# Side-chain substitutions in a minibinder against FliW

## The starting design and its pose

The starting design is a helical minibinder of 91 residues, modelled with its third helix lying across a largely hydrophobic surface of the flagellar assembly factor FliW. All structures and binding outcomes described here are computed, not measured.

Target sequence: MRIQTERFGVLDVPDEAVIRFPQGIPGFPQEKAFVLLPCAEADAFAFLQSIMTPPLAFLLVTPFAFFPDYNAPIHIEQVRHIGIDENNLGEIWTIVTVPDNYHDMTTNLLAPLVINRKKGEAAQVVLEKTNYTTKHRLYPASASTEANGKGGG

Starting design: SPSIAEKLGNNPKKILKYFNKLEKELKKLDPDNLMVALGNAQLAMAKEYFLRKVKESGDPNYKLPKKDYDRIVKLFEDAEKFIKKYIKKHQ

This is the structural model for those sequences.
């Protein structure tokens, strides 16, 4: 299918790339169909591009790449409607917030996206009984790429 | 010309040197470019993971498992390709 995107222009995407959110994404209940576009420059990231709304895309990250100890205790009842069960666990992605200073970008570990690639369906799930927040920094404290160039302090 | 995988030979000192080289090259690019920022974040995370594994091993010659080494080599290849494409487009 052909889709319009603000970031990527007109794309030809296979039907297998379409991801449906039967319940939408919180804050965007009318946005039910997206395409997951890998980021070749940084393969831990992907864009979840709306099929219907060219300027609307979410930046996603595989949270385990940045937080190896991330534990997402998702109850099966929260994801059964998208075909997730004990025999099909799906993929976990988290939404990235990109502020004006990119060194301050964060990801939402409290409310991951669960994606069933085989069925082409997904849901955003809010974790229970966890200390995760909506703003976990992606840049390590020891990163030397920050604009100030000064050591951690 | 040998591949990155052949040049590094899963040698931890060579791997670290290559991380540092690519970090320096990415740091020269526009910090306000989103793709530069994502590349920097991913490279920094992978370096931190690598350094932790070497420390946990207690072996200064520790060789990464093949899967982890192949992933790091791919990350290096992708970063180099992006840097070259960026420089060509903006210079």

On the binder's third helix, L34, M35 and L38 cover a patch formed by target F45, F47, L59, V98, Y102 and M105. Binder A37, N40, A41, A44 and E48 follow the target segment from Y139 to S142, while binder M45 rests on target F66. Binder Q42 meets the target loop spanning E41 to A44, as do D78 and F82 from the binder's fourth helix.

## Trial 1: D32I and M45I

Versus the starting design, the variant with D32I and M45I is predicted to bind far worse. Binder D32, in the loop before the third helix, makes a backbone hydrogen bond to target Y102, and M45 lies against target F66. Isoleucine branches close to the backbone and may fit poorly at either site, but the variant has no reliable pose, and the two effects cannot be separated.

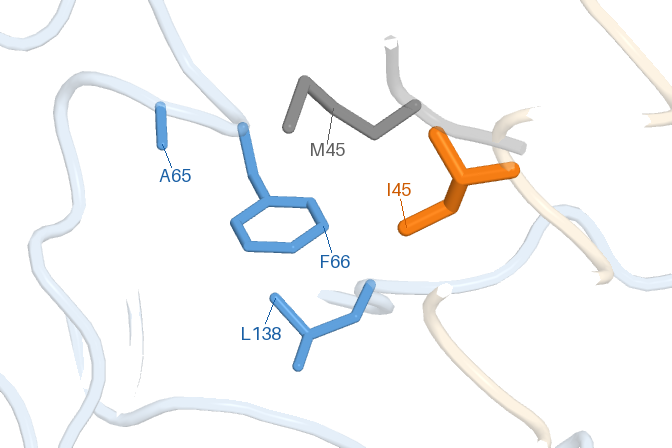
M45I beside target A65, F66 and L138, with the old side chain in gray, the new one in orange and target residues in blue. Throughout, dashed lines are the polar contacts of just the one model drawn; the text follows the consensus of the predictions, so the two can differ.

## Trial 2: L34I and D78F

With L34I and D78F, the modelled grip on the target loosens sharply. Binder L34 normally nests among target F47, V98 and Y102, whereas D78 sits near the like charge of target D43. Removing that repulsion looks attractive, yet the variant cannot be placed with confidence. The altered branching at position 34, the bulky ring at 78, or both may outweigh any relief.

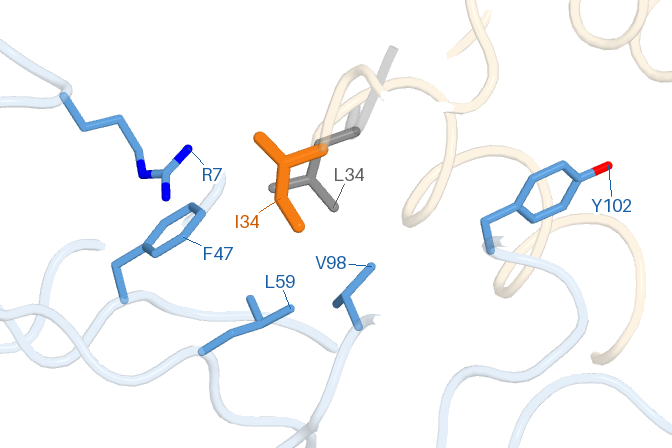
L34I with target F47, L59, V98 and Y102.

## Trial 3: A41P

Predicted affinity after A41P stands below that of the starting design. Binder A41 lies within the third helix, against target F66 and Y139. Proline lacks the amide hydrogen needed for helical hydrogen bonding, so it plausibly distorts the main binding helix, although the resulting pose is uncertain.

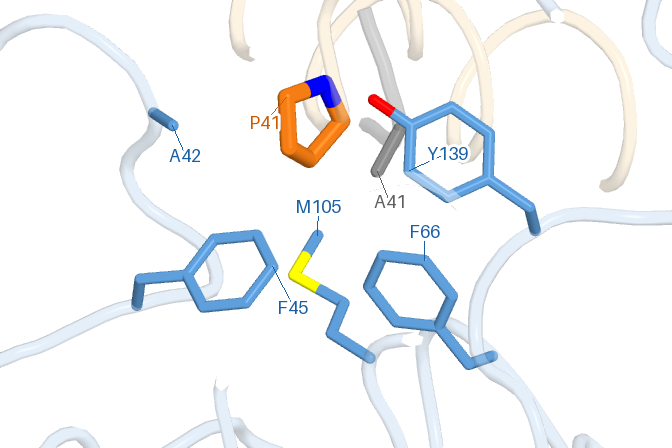
A41P laid onto the earlier design's pose, near target F66, M105 and Y139.

## Trial 4: L38G

Computed binding by the L38G variant trails that of the starting design by a wide margin. Binder L38 reaches from the third helix to target F45, L59 and M105. No convincing complex emerges with glycine, which probably leaves this hydrophobic hollow empty and also makes the helix more flexible.

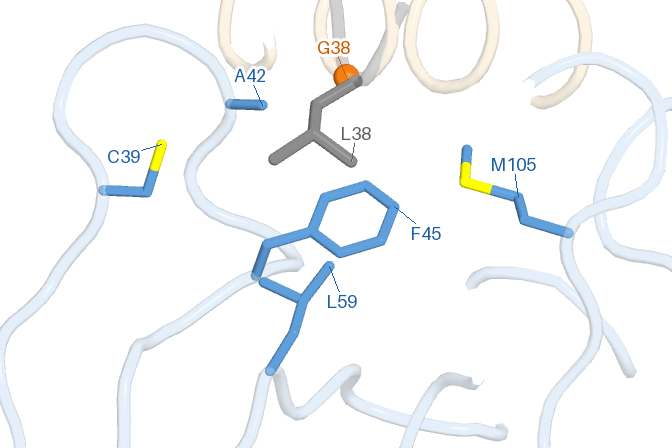
L38G superimposed on the earlier pose, with target F45, L59 and M105.

## Trial 5: D32E and L38R

Together, D32E and L38R are expected to be strongly detrimental to binding relative to the starting design. D32E lengthens the acidic loop residue beside target Y102, while L38R puts a charge where leucine meets target F45, L59 and M105. Burying that charge seems the likelier penalty, but the substitutions are not isolated and their new contacts are unresolved.

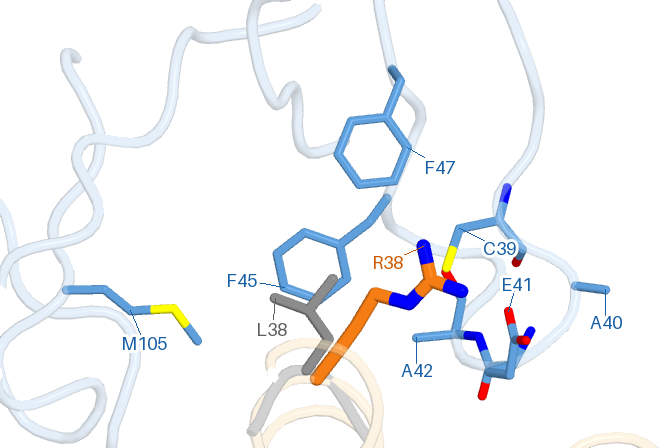
L38R laid onto the earlier pose, near target F45, F47 and M105.

## Trial 6: M45D

The M45D variant is predicted to associate with FliW much less readily than the starting design. Methionine offers target F66 a nonpolar surface, whereas aspartate would hold a negative charge near the ring and is a poor helix former. Either property could explain the lack of a settled pose. The starting design remains the best design so far.

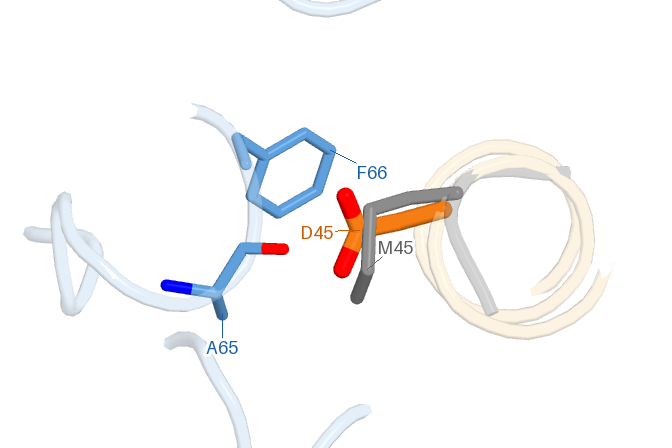
M45D overlaid on the earlier pose, beside target A65 and F66.

## Trial 7: M35Y and N40S

Versus the best design so far, the variant with M35Y and N40S is predicted to bind better. Binder M35 touches only target F47, and tyrosine keeps that contact while extending to target C39 and E41. Further along the third helix, S40 lies against target Y139 just as asparagine does. The broader reach of the aromatic ring is a plausible source of the gain, though serine may contribute. Both substitutions are carried forward.

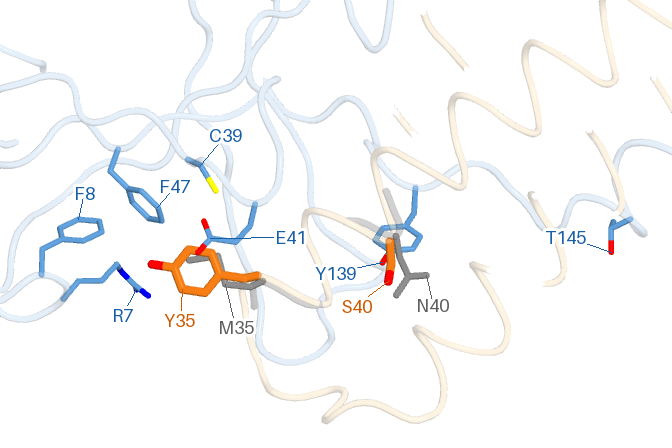
M35Y and N40S with target C39, E41, F47 and Y139.

## Trial 8: A41T and K74D

The computed grip loosens greatly when A41T and K74D are added. In the best design so far, A41 contacts target F66 and Y139 and makes a backbone hydrogen bond to the latter, while K74 on the fourth helix forms a salt bridge with target D43. Threonine may crowd a close approach, and aspartate would turn an attraction into a repulsion. No dependable pose distinguishes these explanations.

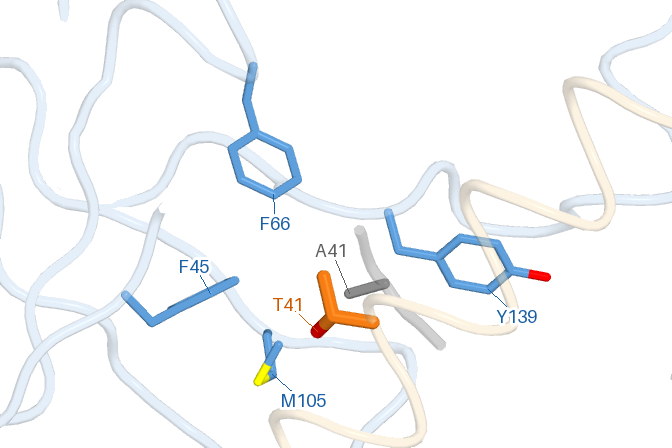
A41T among target F45, F66, M105 and Y139.

## Trial 9: L34Y

Modelled affinity after L34Y falls far below that of the best design so far. Leucine fits between target F47, V98 and Y102, whereas the tyrosine variant finds no clear placement. The site may lack room for a rigid ring with a polar tip, even though tyrosine is accommodated at neighbouring binder position 35.

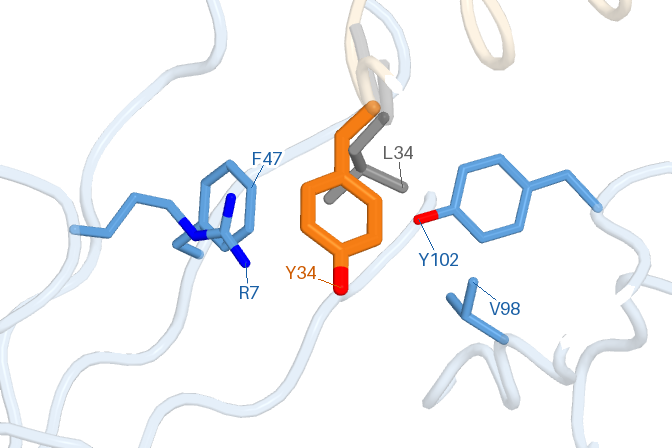
L34Y laid onto the earlier pose, with target F47, V98 and Y102.

## Trial 10: L34S

Predicted binding by the L34S variant lags far behind that of the best design so far. Small, polar serine probably cannot replace leucine's packing against target F47, V98 and Y102, and the pose is again uncertain. Taken with the tyrosine result, this suggests that the site selects for both shape and hydrophobicity.

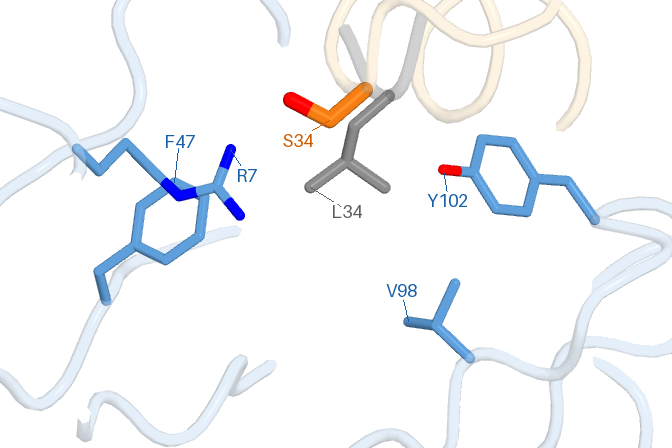
L34S superimposed on the earlier pose, with target F47, V98 and Y102.

## Trial 11: L38K and F82P

The combination of L38K and F82P is expected to harm binding severely relative to the best design so far. Lysine would bring charge to the nonpolar site formed by target F45, L59 and M105. Proline removes the ring that lies against target E41 and may kink the binder's fourth helix. Either could suffice, and the new contacts cannot be assigned.

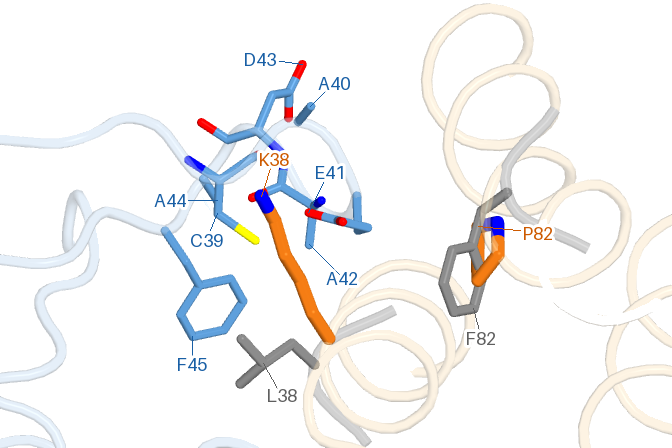
L38K and F82P overlaid on the earlier pose, with target C39 through F45.

## Trial 12: F82S

The F82S variant is computed to associate far less readily than the best design so far, and its position on the target is ill defined. Binder F82 contacts only target E41, which hardly explains so large a loss. The ring might also support the binder's own helical packing.

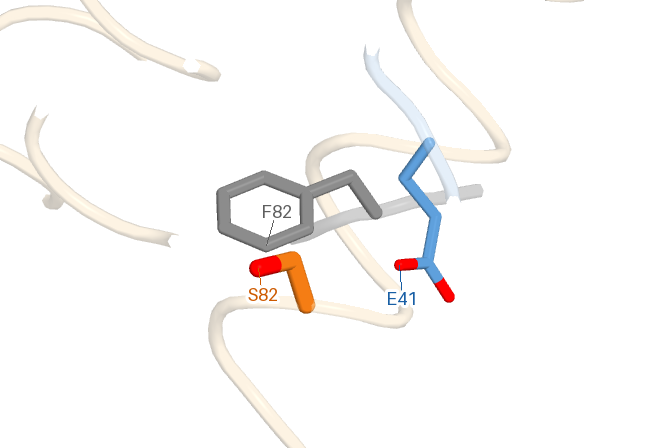
F82S beside target E41.

## Trial 13: Y35F and Q42A

Against the best design so far, the variant with Y35F and Q42A is predicted to bind much worse. Y35F strips the hydroxyl from the ring that meets target C39, E41 and F47. Q42A truncates a residue that touches target A42 and hydrogen-bonds to the backbone of target A44. Lost polar groups along this target loop may be responsible, but there is no trustworthy pose, and neither substitution can be singled out.

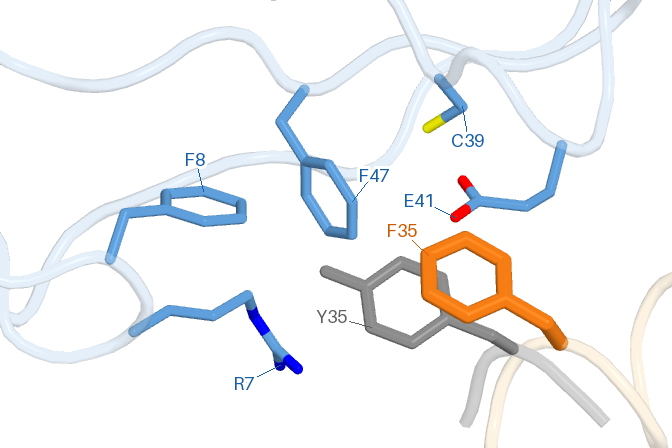
Y35F with target C39, E41 and F47.

## Trial 14: M45A

The modelled grip of the M45A variant tightens greatly. In the best design so far, M45 contacts target F66 and L138, and alanine retains only F66. Meanwhile binder Q42 gains packing against target A44 and a hydrogen bond to the backbone of target D43. A small, uncharged residue that favors helices may let the third helix seat better, which would also fit the contrast with aspartate. M45A is carried forward.

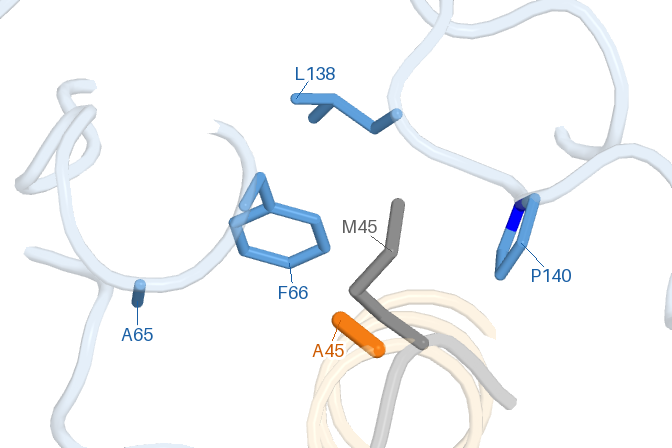
M45A with target A65, F66, L138 and P140.

## Trial 15: P31F

Predicted affinity after P31F stands about level with that of the best design so far. Binder P31, in the loop before the third helix, only grazes target Y102, whereas phenylalanine lies against target Y102, H103 and Y139. Binder A41 gains a backbone hydrogen bond to target Y139, but binder K27 loses a salt bridge with target E146. These changes may offset one another, and the substitution is not kept.

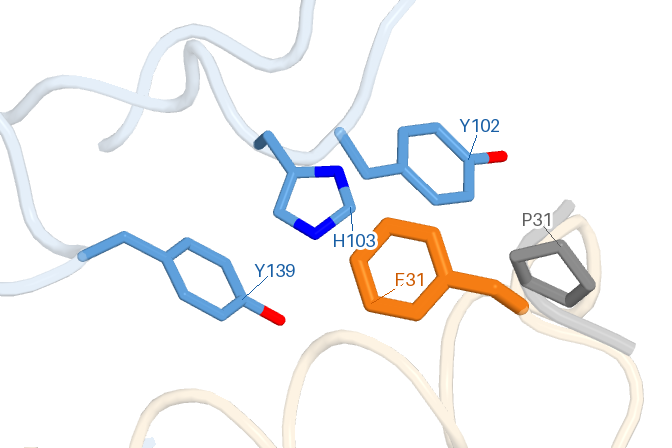
P31F beside target Y102, H103 and Y139.

## Trial 16: L38M

Computed binding by the L38M variant resembles that of the best design so far. Methionine preserves the contacts with target F45 and L59 but not M105, and the salt bridge from binder K27 to target E146 is lost. A hydrophobic chain of similar size apparently fills the hollow adequately, unlike glycine. Leucine is retained.

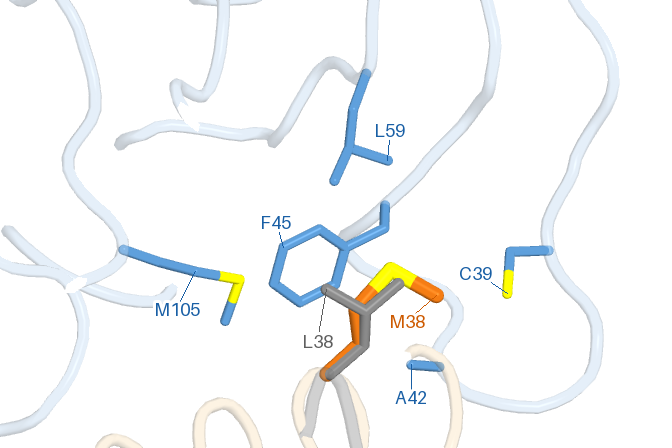
L38M with target F45, L59 and M105.

## Trial 17: G39F and Q42W

G39F and Q42W together are expected to benefit binding relative to the best design so far. Binder G39 scarcely reaches target E41 and A42, whereas phenylalanine covers target A40, A42 and F45. Binder Q42 touches target A42 and A44 and hydrogen-bonds to the target backbone at D43 and A44. Tryptophan instead spans target A44, F45, A65 and F66, with a hydrogen bond to the backbone of A65.

Nearby contacts shift as well. Binder L34 gains target L59, binder Y35 exchanges target E41 for A40, binder A41 exchanges target F66 for L138, and binder R71 loses a salt bridge with target D43. The added hydrophobic coverage probably outweighs the lost polar contacts, although the credit belongs to the pair. Both are carried forward.

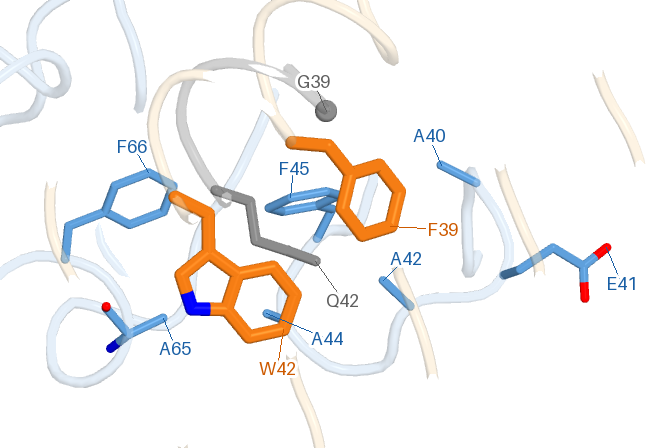
Q42W and G39F with target A40, A42, A44, F45, A65 and F66.

## Trial 18: W42Y and A45R

The variant with W42Y and A45R is predicted to associate about as readily as the best design so far. Tyrosine keeps tryptophan's packing partners but loses the hydrogen bond to target A65. Where alanine touches only target F66, arginine also reaches F67, L138 and P140 and hydrogen-bonds to the target backbone at R137, L138 and Y139. However, binder E48 loses its contacts with target P140 and S142, and binder D78 comes near the like charge of target D43. Gains and losses appear to balance, and neither substitution is kept.

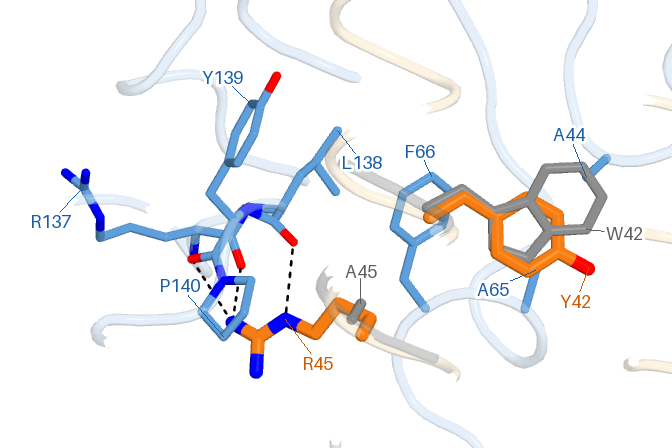
W42Y and A45R with target A44, A65, F66 and R137 through P140.

## The resulting design and the preferences of FliW

The best design overall is that of trial 17, which carries M35Y, G39F, N40S, Q42W and M45A. It has a confidently modelled interface and is predicted to bind far better than the starting design.

Final design: SPSIAEKLGNNPKKILKYFNKLEKELKKLDPDNLYVALFSAWLAAAKEYFLRKVKESGDPNYKLPKKDYDRIVKLFEDAEKFIKKYIKKHQ

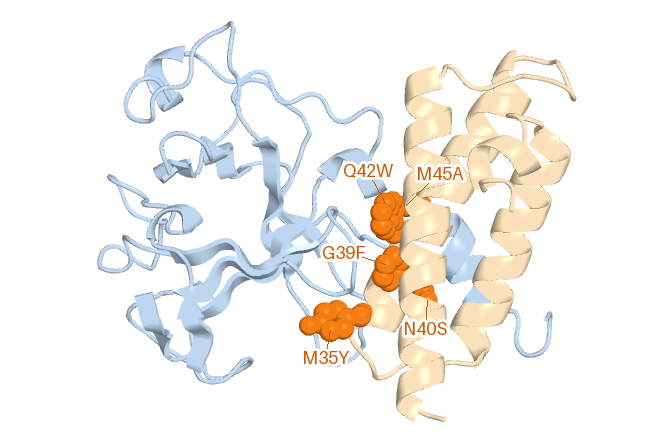
The whole final complex, with the target in pale blue, the binder in pale orange and side chains that differ from the start as orange spheres.

The predictions favor a binder whose third helix presents a closely fitted hydrophobic face. Position 34 suits leucine, against target L59, V98 and Y102, and position 38 suits leucine or methionine, against target F45 and L59. Aromatic residues at binder positions 35, 39 and 42 extend this face over target F47, F45 and F66, although each enters alongside another substitution. Alanine is favored at binder positions 41 and 45. Small size is not an absolute requirement at 45, since arginine that reaches the target backbone is tolerated there together with Y42.

Around this core, the favored model pairs binder R52, K74 and K85 with target D69, D43 and E41, respectively, and binder E48 with target S142, though none of these contacts is tested alone. The predictions argue against serine or tyrosine at binder position 34, glycine at 38, proline at 41, aspartate at 45 and serine in place of F82. With less certainty, because the evidence comes from paired substitutions, they also disfavor a positive charge at binder position 38 and an acidic residue at position 74, facing target D43.